# Side-chain swaps in an antibody Fv against PqqD

The target was coenzyme PQQ synthesis protein D (PqqD) from Sphingomonadaceae.

Target sequence: MIVRKQGDWLTASVGDEVLMMSADHGTYVGLNAVGARIWTLLDEIDDREDLCARLCEEFTVTPEVCAREVTMFLDALAAQGAIISEPSGGRSP

Starting Fv, numbered sequentially along each chain: VH: QVQLQESGPGLVKPSETLSLTCTVSGFIDDYADYHWVRQAPGKGLEWLGVIYGSGMKAMNTPFTSRLTISVDTSKNQFSLKLSSVTAADTAVYYCARSYDDAIDHWGQGTLVTVSS VL: EIVLTQSPDFQSVTPKEKVTITCRASQSVSDYLHWYQQKPDQSPKLLIKHASTLVSGIPSRFSGSGSGTDFTLTINSLEAEDAATYYCQQSKLSRLTFGQGTKLEIK

This is the structural model for those sequences.
Amino acid sequence: MIVRKQGDWLTASVGDEVLMMSADHGTYVGLNAVGARIWTLLDEIDDREDLCARLCEEFTVTPEVCAREVTMFLDALAAQGAIISEPSGGRSP
Amino acid sequence: QVQLQESGPGLVKPSETLSLTCTVSGFIDDYADYHWVRQAPGKGLEWLGVIYGSGMKAMNTPFTSRLTISVDTSKNQFSLKLSSVTAADTAVYYCARSYDDAIDHWGQGTLVTVSS
Amino acid sequence: EIVLTQSPDFQSVTPKEKVTITCRASQSVSDYLHWYQQKPDQSPKLLIKHASTLVSGIPSRFSGSGSGTDFTLTINSLEAEDAATYYCQQSKLSRLTFGQGTKLEIK
Repeated sequence: MIVRKQGDWLTASVGDEVLMMSADHGTYVGLNAVGARIWTLLDEIDDREDLCARLCEEFTVTPEVCAREVTMFLDALAAQGAIISEPSGGRSP
Repeated sequence: QVQLQESGPGLVKPSETLSLTCTVSGFIDDYADYHWVRQAPGKGLEWLGVIYGSGMKAMNTPFTSRLTISVDTSKNQFSLKLSSVTAADTAVYYCARSYDDAIDHWGQGTLVTVSS
Repeated sequence: EIVLTQSPDFQSVTPKEKVTITCRASQSVSDYLHWYQQKPDQSPKLLIKHASTLVSGIPSRFSGSGSGTDFTLTINSLEAEDAATYYCQQSKLSRLTFGQGTKLEIK
């Protein structure tokens, strides 16, 4: 699964969290520490599995917990119009 | 069947912080989203914000810097704080749950009046 | 922002009549459009989800249609208990917006 950022988002750090704003969406979005790290990593990593692998290294969690939380967070970002996802050869639901 | 109940002070002074809690029967469902919506007397519905199952929050832009939404899953509660209130913030406040994009459960609503 | 404009704002209706309420979106919302009923001093209640799907437990006299920008809620053979305010709401964008409401009263 290939994941890319989209939209013009202004960000500000508040501790280890991030606030994000876009004029086009009419919301401001709060990311917790894990979400803020995912957002930063999307500048370097566009493959979901590679993203999960990096996050498992950085956060002491099992691969199963990591995959679930990453999926939930990416789905929420997509709902905000902040990312798009493309299958790399898998089937999406 | 899930039930949501708002609680908090019904009277808040101007410039102070409005604080409400929503208690969810059972548990906070990771597959549902939880919202705050308000309705000024005689007016329509205004969406304030949401907490997703991921823990990500999205808040309506006019409330920038005034609105905080939080969740405490151990208490099955999520909360609203709106700072620097004025009479324009007088409304019935609803907590609500959405599933599959539709808001299928609403609390009973609680009137909050901003008055000296 | 997606603005939803309902028509009419108010309608006084006779029981047994067919009632049609429209909702127009300022841009396409696909079928991410939902309808709610709010009786006086009550919370909103979901009637129709995803433009046309009737929610379980809602009477079959209610139906929804449309996609994109133009949507319709129909009450076929109005009953006295249907006196309420009706709202459309879009979920295409994460900033949820509601129409201004349509108040139905019984003559």

No experiment stands behind these structures or binding outcomes; all were computed predictions.

## Step 1: VH methionine 59 to tyrosine

When VH methionine 59 was swapped to tyrosine, the Fv was predicted to bind far less strongly. The methionine had rested against target Tyr28 while their backbones shared a hydrogen bond. With tyrosine, the Fv could not be placed reliably, perhaps because a rigid ring did not fit where a flexible chain had. The starting design remained the incumbent, the best so far.

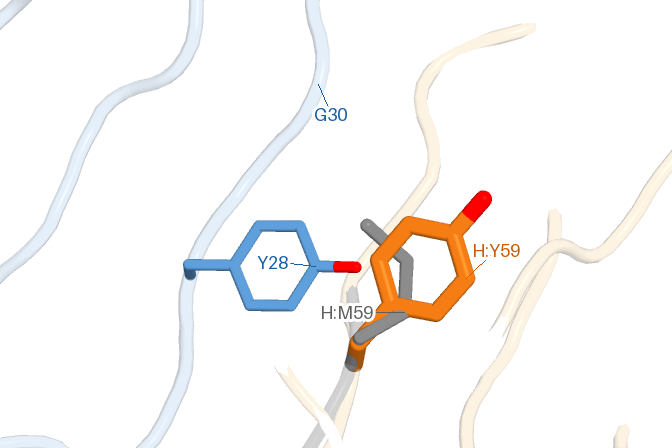
VH methionine 59 (gray) to tyrosine (orange), with target Tyr28 and Gly30 in blue. In every panel, a dashed line is a polar contact in that particular model; the text follows the consensus of the predictions, so the two can differ.

## Step 2: VH glycine 53 to alanine

With VH glycine 53 changed to alanine, the modelled grip was about the same. Both residues only grazed target Met72, and neighbouring VH Tyr52 lost its packing against target Ala76. There seemed to be room for a methyl group, but it brought no clear benefit here and was not kept.

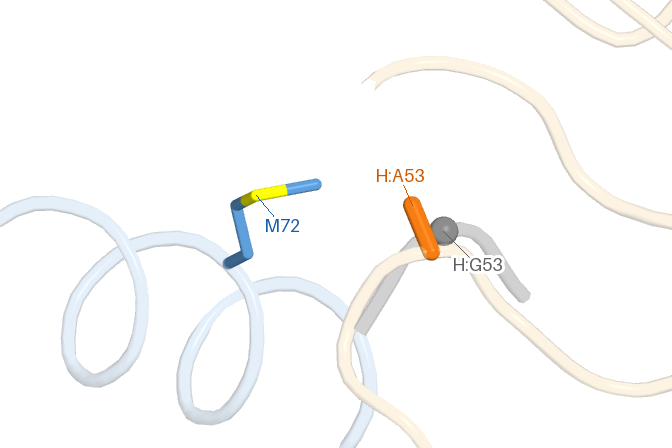
VH glycine 53 to alanine, beside target Met72.

## Step 3: VH serine 54 to histidine

VH serine 54 to histidine left predicted binding about where it was. Serine had lain against target Met72 and Phe73, whereas histidine met Met72 and Ala76. Elsewhere, VH Asp30 lost its salt bridge to target Arg68, and VH Tyr52 and Met56 stopped packing against target Ala76 and Gln80, respectively. The ring may have offset those losses, or they may have mattered little. Serine stayed.

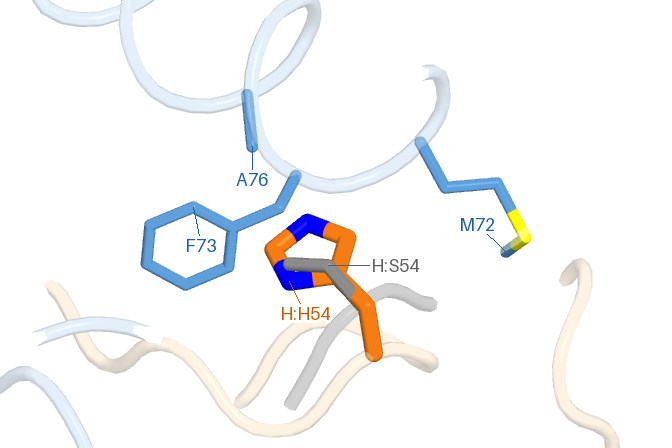
VH serine 54 to histidine, with target Met72, Phe73 and Ala76.

## Step 4: VH methionine 56 to tyrosine

Once VH methionine 56 became tyrosine, the Fv was expected to bind far more weakly. Methionine had nestled among target Val29, Leu31, Phe73, Ala76, Leu77 and Gln80, a mostly hydrophobic pocket between strand and helix. The variant gave no trustworthy complex, suggesting that the pocket could not accommodate a broad ring with a polar tip. The incumbent stood.

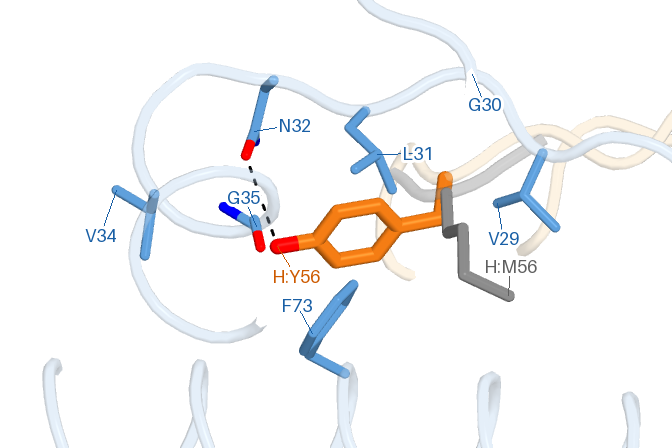
VH methionine 56 to tyrosine, near target residues including Val29, Leu31 and Phe73.

## Step 5: VH methionine 56 to isoleucine

With VH methionine 56 swapped to isoleucine, the Fv gripped about as well in the prediction. Isoleucine retained target Leu31, Phe73, Ala76 and Leu77 but did not reach Val29 or Gln80. A shorter aliphatic chain apparently covered enough of the greasy pocket to match methionine, which remained in the incumbent.

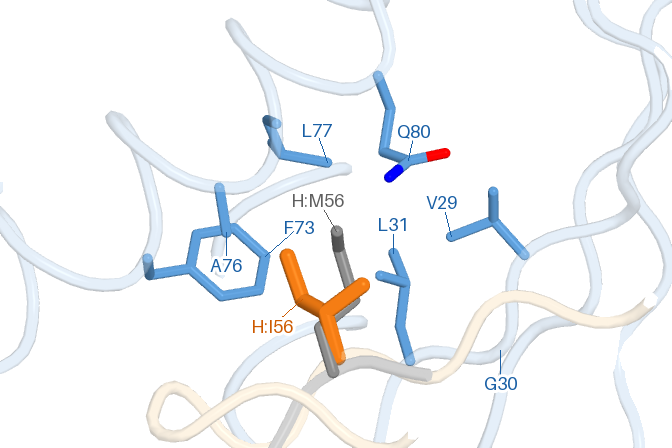
VH methionine 56 to isoleucine, among target Val29, Leu31, Phe73, Ala76, Leu77 and Gln80.

## Step 6: VH lysine 57 to histidine

VH lysine 57 to histidine sent predicted binding sharply down. Lysine had made a main-chain hydrogen bond with target Gly30, and the variant had no dependable placement. Histidine offers the same backbone groups, so that bond alone did not explain the loss. Lysine's reach or positive charge may have mattered, and it was retained.

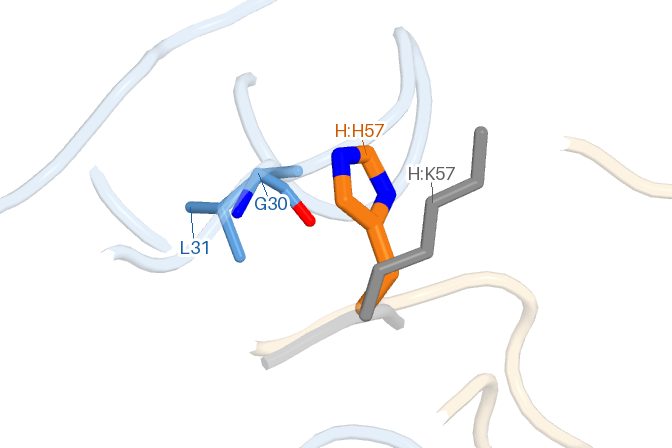
VH lysine 57 to histidine, beside target Gly30 and Leu31.

## Step 7: VH aspartate 30 to glutamate

When VH aspartate 30 was changed to glutamate, the Fv was predicted to bind about as strongly as before. Either acid formed a salt bridge with target Arg68. The long, mobile arginine could probably adjust to the extra methylene while still meeting the same charge. The swap was not carried forward.

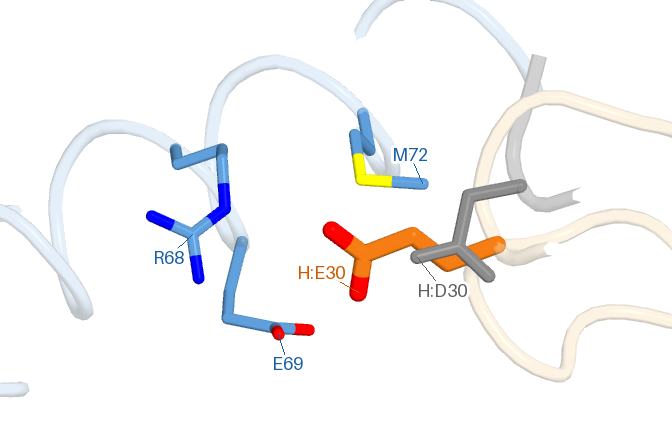
VH aspartate 30 to glutamate, with target Arg68, Glu69 and Met72.

## Step 8: VH alanine 58 to tyrosine

With VH alanine 58 changed to tyrosine, the computed grip was far worse. Alanine had only brushed target Tyr28, Val29 and Gln80, and the variant could not be positioned with confidence. Light contact need not mean spare room: both flanking VH residues bonded to the target's backbone, so a bulky ring probably held the chains apart. Alanine stayed.

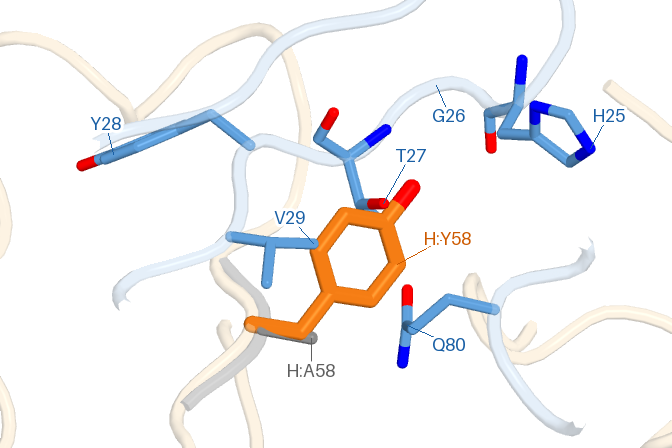
VH alanine 58 to tyrosine, overlaid on the incumbent's pose, near target residues including Tyr28, Val29 and Gln80.

## Step 9: VL serine 94 to threonine

After VL serine 94 to threonine, predicted binding stayed put. Threonine, which also carries a hydroxyl, preserved the hydrogen bond and packing with target Gln80. It added contact with target Thr27, while VH Tyr52 lost its packing against target Ala76. These small shifts may have cancelled out, and the incumbent was unchanged.

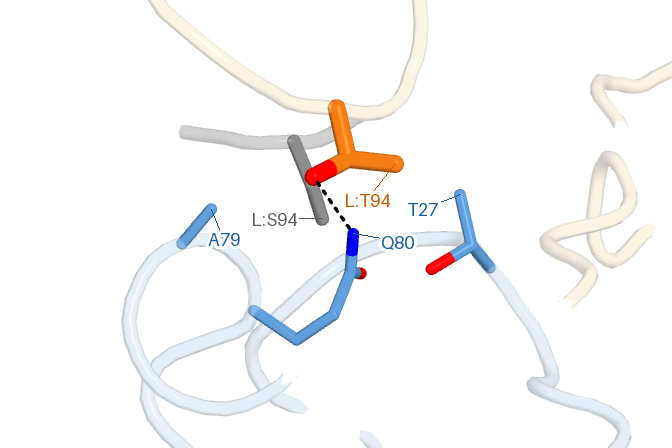
VL serine 94 to threonine, with target Thr27, Ala79 and Gln80.

## Step 10: VH tyrosine 52 to leucine

When VH tyrosine 52 became leucine, the Fv was expected to bind less strongly. Tyrosine had leaned on target Ala76 and hydrogen-bonded to target Gln80; with leucine, the arrangement of the complex was uncertain. Earlier steps had shed the Ala76 contact without evident cost, so the missing hydroxyl or ring shape was the likelier cause. Tyrosine was kept.

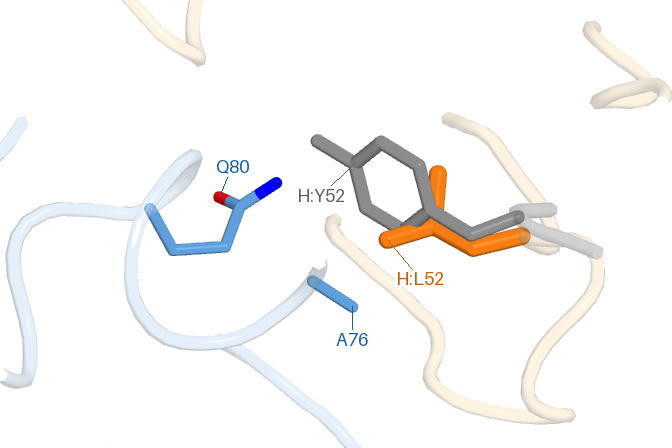
VH tyrosine 52 to leucine, beside target Ala76 and Gln80.

## Step 11: VL arginine 95 to proline

With VL arginine 95 swapped to proline, the modelled grip was better. Both residues sat against target Gly26 and Thr27, so the contacts did not account for the gain. Proline may have stiffened CDR-L3 in a useful shape, or removed a charge that had no partner on the target. This variant became the incumbent.

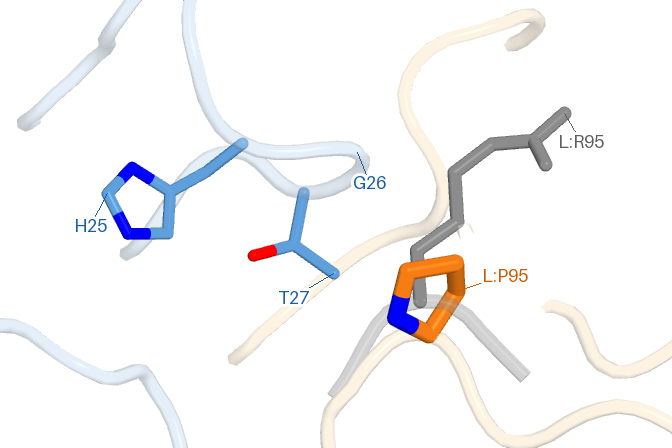
VL arginine 95 to proline, with target His25, Gly26 and Thr27.

## Step 12: VH methionine 59 to tyrosine

VH methionine 59 to tyrosine, now alongside VL Pro95, lowered predicted binding steeply. Methionine's packing and backbone bond with target Tyr28 again gave way to a complex too uncertain to interpret. The VL proline evidently did not make the ring acceptable, and the swap was dropped.

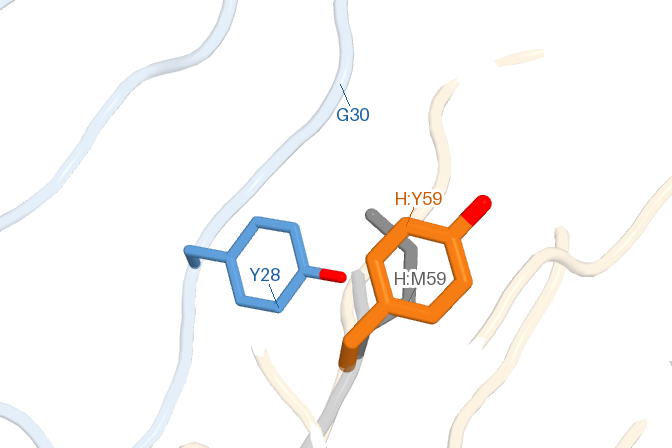
VH methionine 59 to tyrosine, beside target Tyr28 and Gly30.

## Step 13: VH methionine 56 to leucine

When VH methionine 56 was changed to leucine, the Fv was predicted to bind more strongly. Leucine gave up polar target Gln80 but held hydrophobic Val29, Leu31, Phe73, Ala76 and Leu77. It has less flexibility to lose on binding than methionine, and unlike isoleucine it reached Val29. Either feature could have helped, although isoleucine had been tested on an earlier incumbent. VH Leu56 was carried forward with VL Pro95.

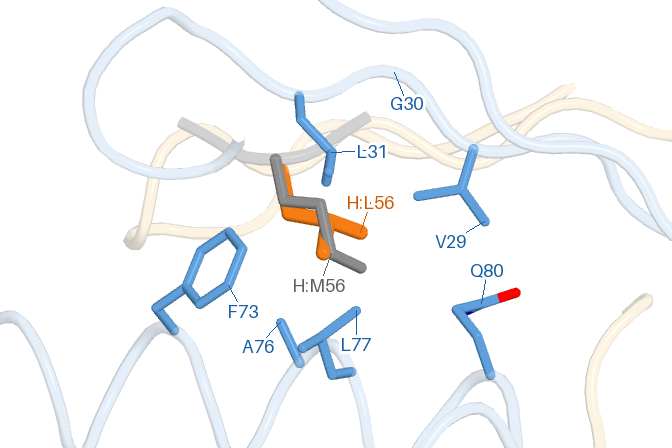
VH methionine 56 to leucine, among target Val29, Leu31, Phe73, Ala76, Leu77 and Gln80.

## Step 14: VH methionine 59 to isoleucine

With VH methionine 59 changed to isoleucine, the predicted grip was much poorer. Isoleucine kept both the backbone bond and the packing with target Tyr28, so the contacts left the drop unexplained. Branching close to the backbone may have crowded a spot suited to a slender chain. The incumbent kept methionine.

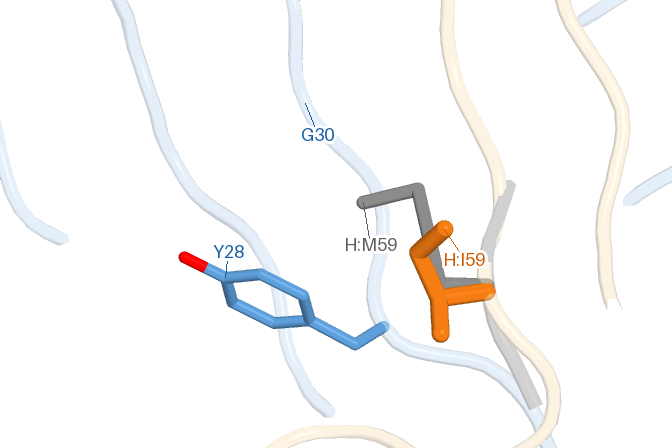
VH methionine 59 to isoleucine, beside target Tyr28 and Gly30.

## Step 15: VH glycine 53 to alanine

VH glycine 53 to alanine, this time with VH Leu56 and VL Pro95 present, raised predicted binding. Like glycine, alanine only skimmed target Met72. Farther along, VH Ala58 and Thr61 gained packing against target Thr27, while VH Thr61 lost its hydrogen bond to that residue's backbone.

Alanine restricts the main chain more than glycine does, so it may have helped indirectly by settling CDR-H2. The same swap had been neutral in step 2, suggesting that its value depended on the surrounding sequence. It joined the incumbent.

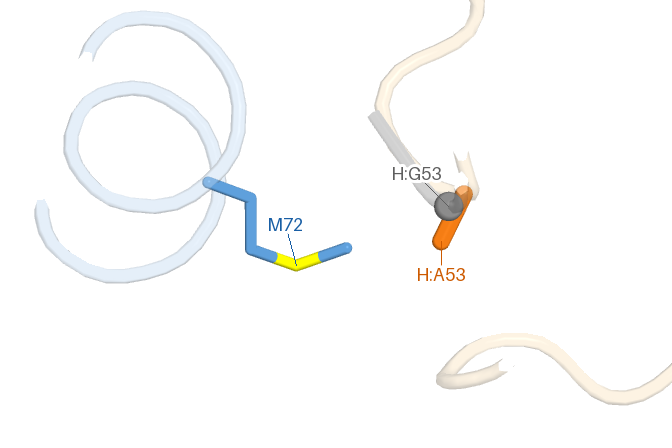
VH glycine 53 to alanine, next to target Met72.

## Step 16: VH methionine 59 to valine

Once VH methionine 59 became valine, the Fv was expected to bind far less strongly. Valine preserved the packing and backbone bond with target Tyr28, but its neighbours suffered. VH Lys57 lost a salt bridge that the incumbent made with target Glu17, VH Thr61 no longer packed against target Thr27, and the backbone of VH Phe63 lost its bond to target Tyr28. The short, branched side chain may have shifted this whole stretch. The swap was set aside.

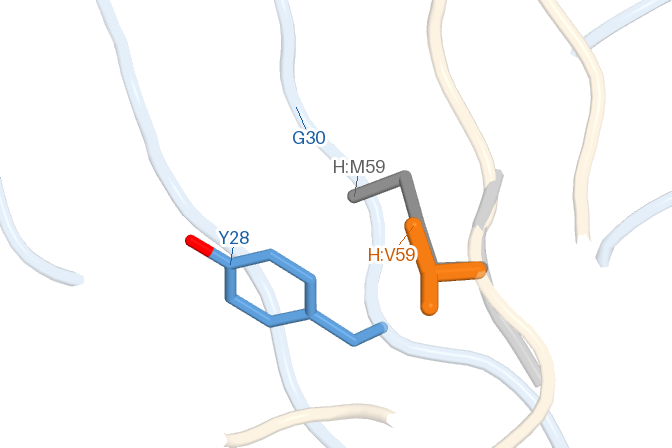
VH methionine 59 to valine, with target Tyr28 and Gly30.

## Step 17: VH methionine 59 to tyrosine

With VH methionine 59 swapped to tyrosine in the presence of VH Ala53, VH Leu56 and VL Pro95, the computed grip was far worse. Where methionine had packed and bonded with target Tyr28, tyrosine again yielded no reliable complex. The same result in three backgrounds pointed to a local misfit, and the incumbent stood.

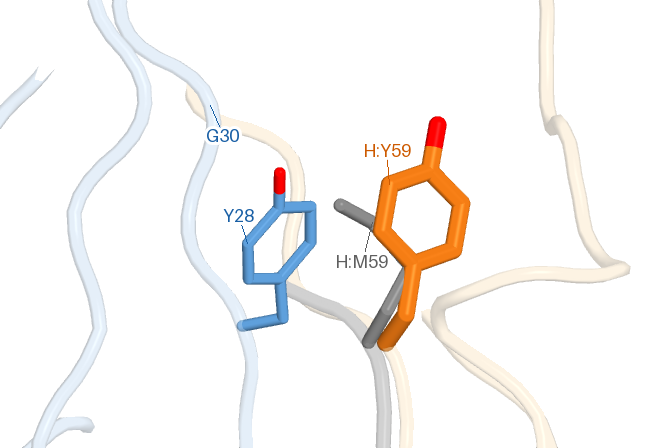
VH methionine 59 to tyrosine, next to target Tyr28 and Gly30.

## The design with VH Ala53, VH Leu56 and VL Pro95

The best-ranked design was the variant from step 15, which was predicted to bind far better than the start. It combined VL arginine 95 to proline, VH methionine 56 to leucine and VH glycine 53 to alanine.

Final sequence: VH: QVQLQESGPGLVKPSETLSLTCTVSGFIDDYADYHWVRQAPGKGLEWLGVIYASGLKAMNTPFTSRLTISVDTSKNQFSLKLSSVTAADTAVYYCARSYDDAIDHWGQGTLVTVSS VL: EIVLTQSPDFQSVTPKEKVTITCRASQSVSDYLHWYQQKPDQSPKLLIKHASTLVSGIPSRFSGSGSGTDFTLTINSLEAEDAATYYCQQSKLSPLTFGQGTKLEIK

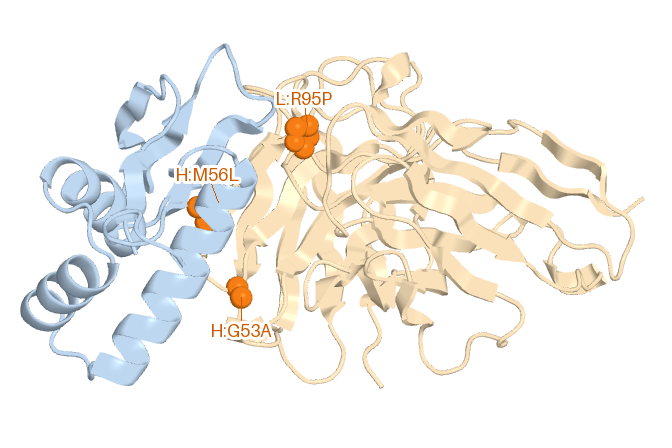
The whole final complex, with PqqD in pale blue, the Fv in pale orange and the side chains that differ from the start as orange spheres.

## What PqqD wanted from a binder

The predictions favored CDR-H2 and the adjoining framework lying along target Gly26 to Gly30, held by backbone hydrogen bonds from VH residues 57, 59 and 61. Side chains mattered greatly along this stretch. The preferred ones were lysine at VH 57, within reach of target Glu17, a small alanine at VH 58, and a flexible, unbranched methionine at VH 59 against target Tyr28.

In the pocket between strand and helix, the models favored a medium-sized aliphatic residue at VH 56, with leucine the best of those tried. Target Gln80 was served by hydrogen bonds from VH Tyr52 and from serine or threonine at VL 94. Residues that restrain the backbone were favored at VL 95 (proline) and, once the other two swaps were present, at VH 53 (alanine). Glutamate at VH 30 and histidine at VH 54 were tolerated without gain.

The predictions argued against tyrosine at VH 56, 58 or 59, isoleucine or valine at VH 59, histidine at VH 57, and leucine at VH 52.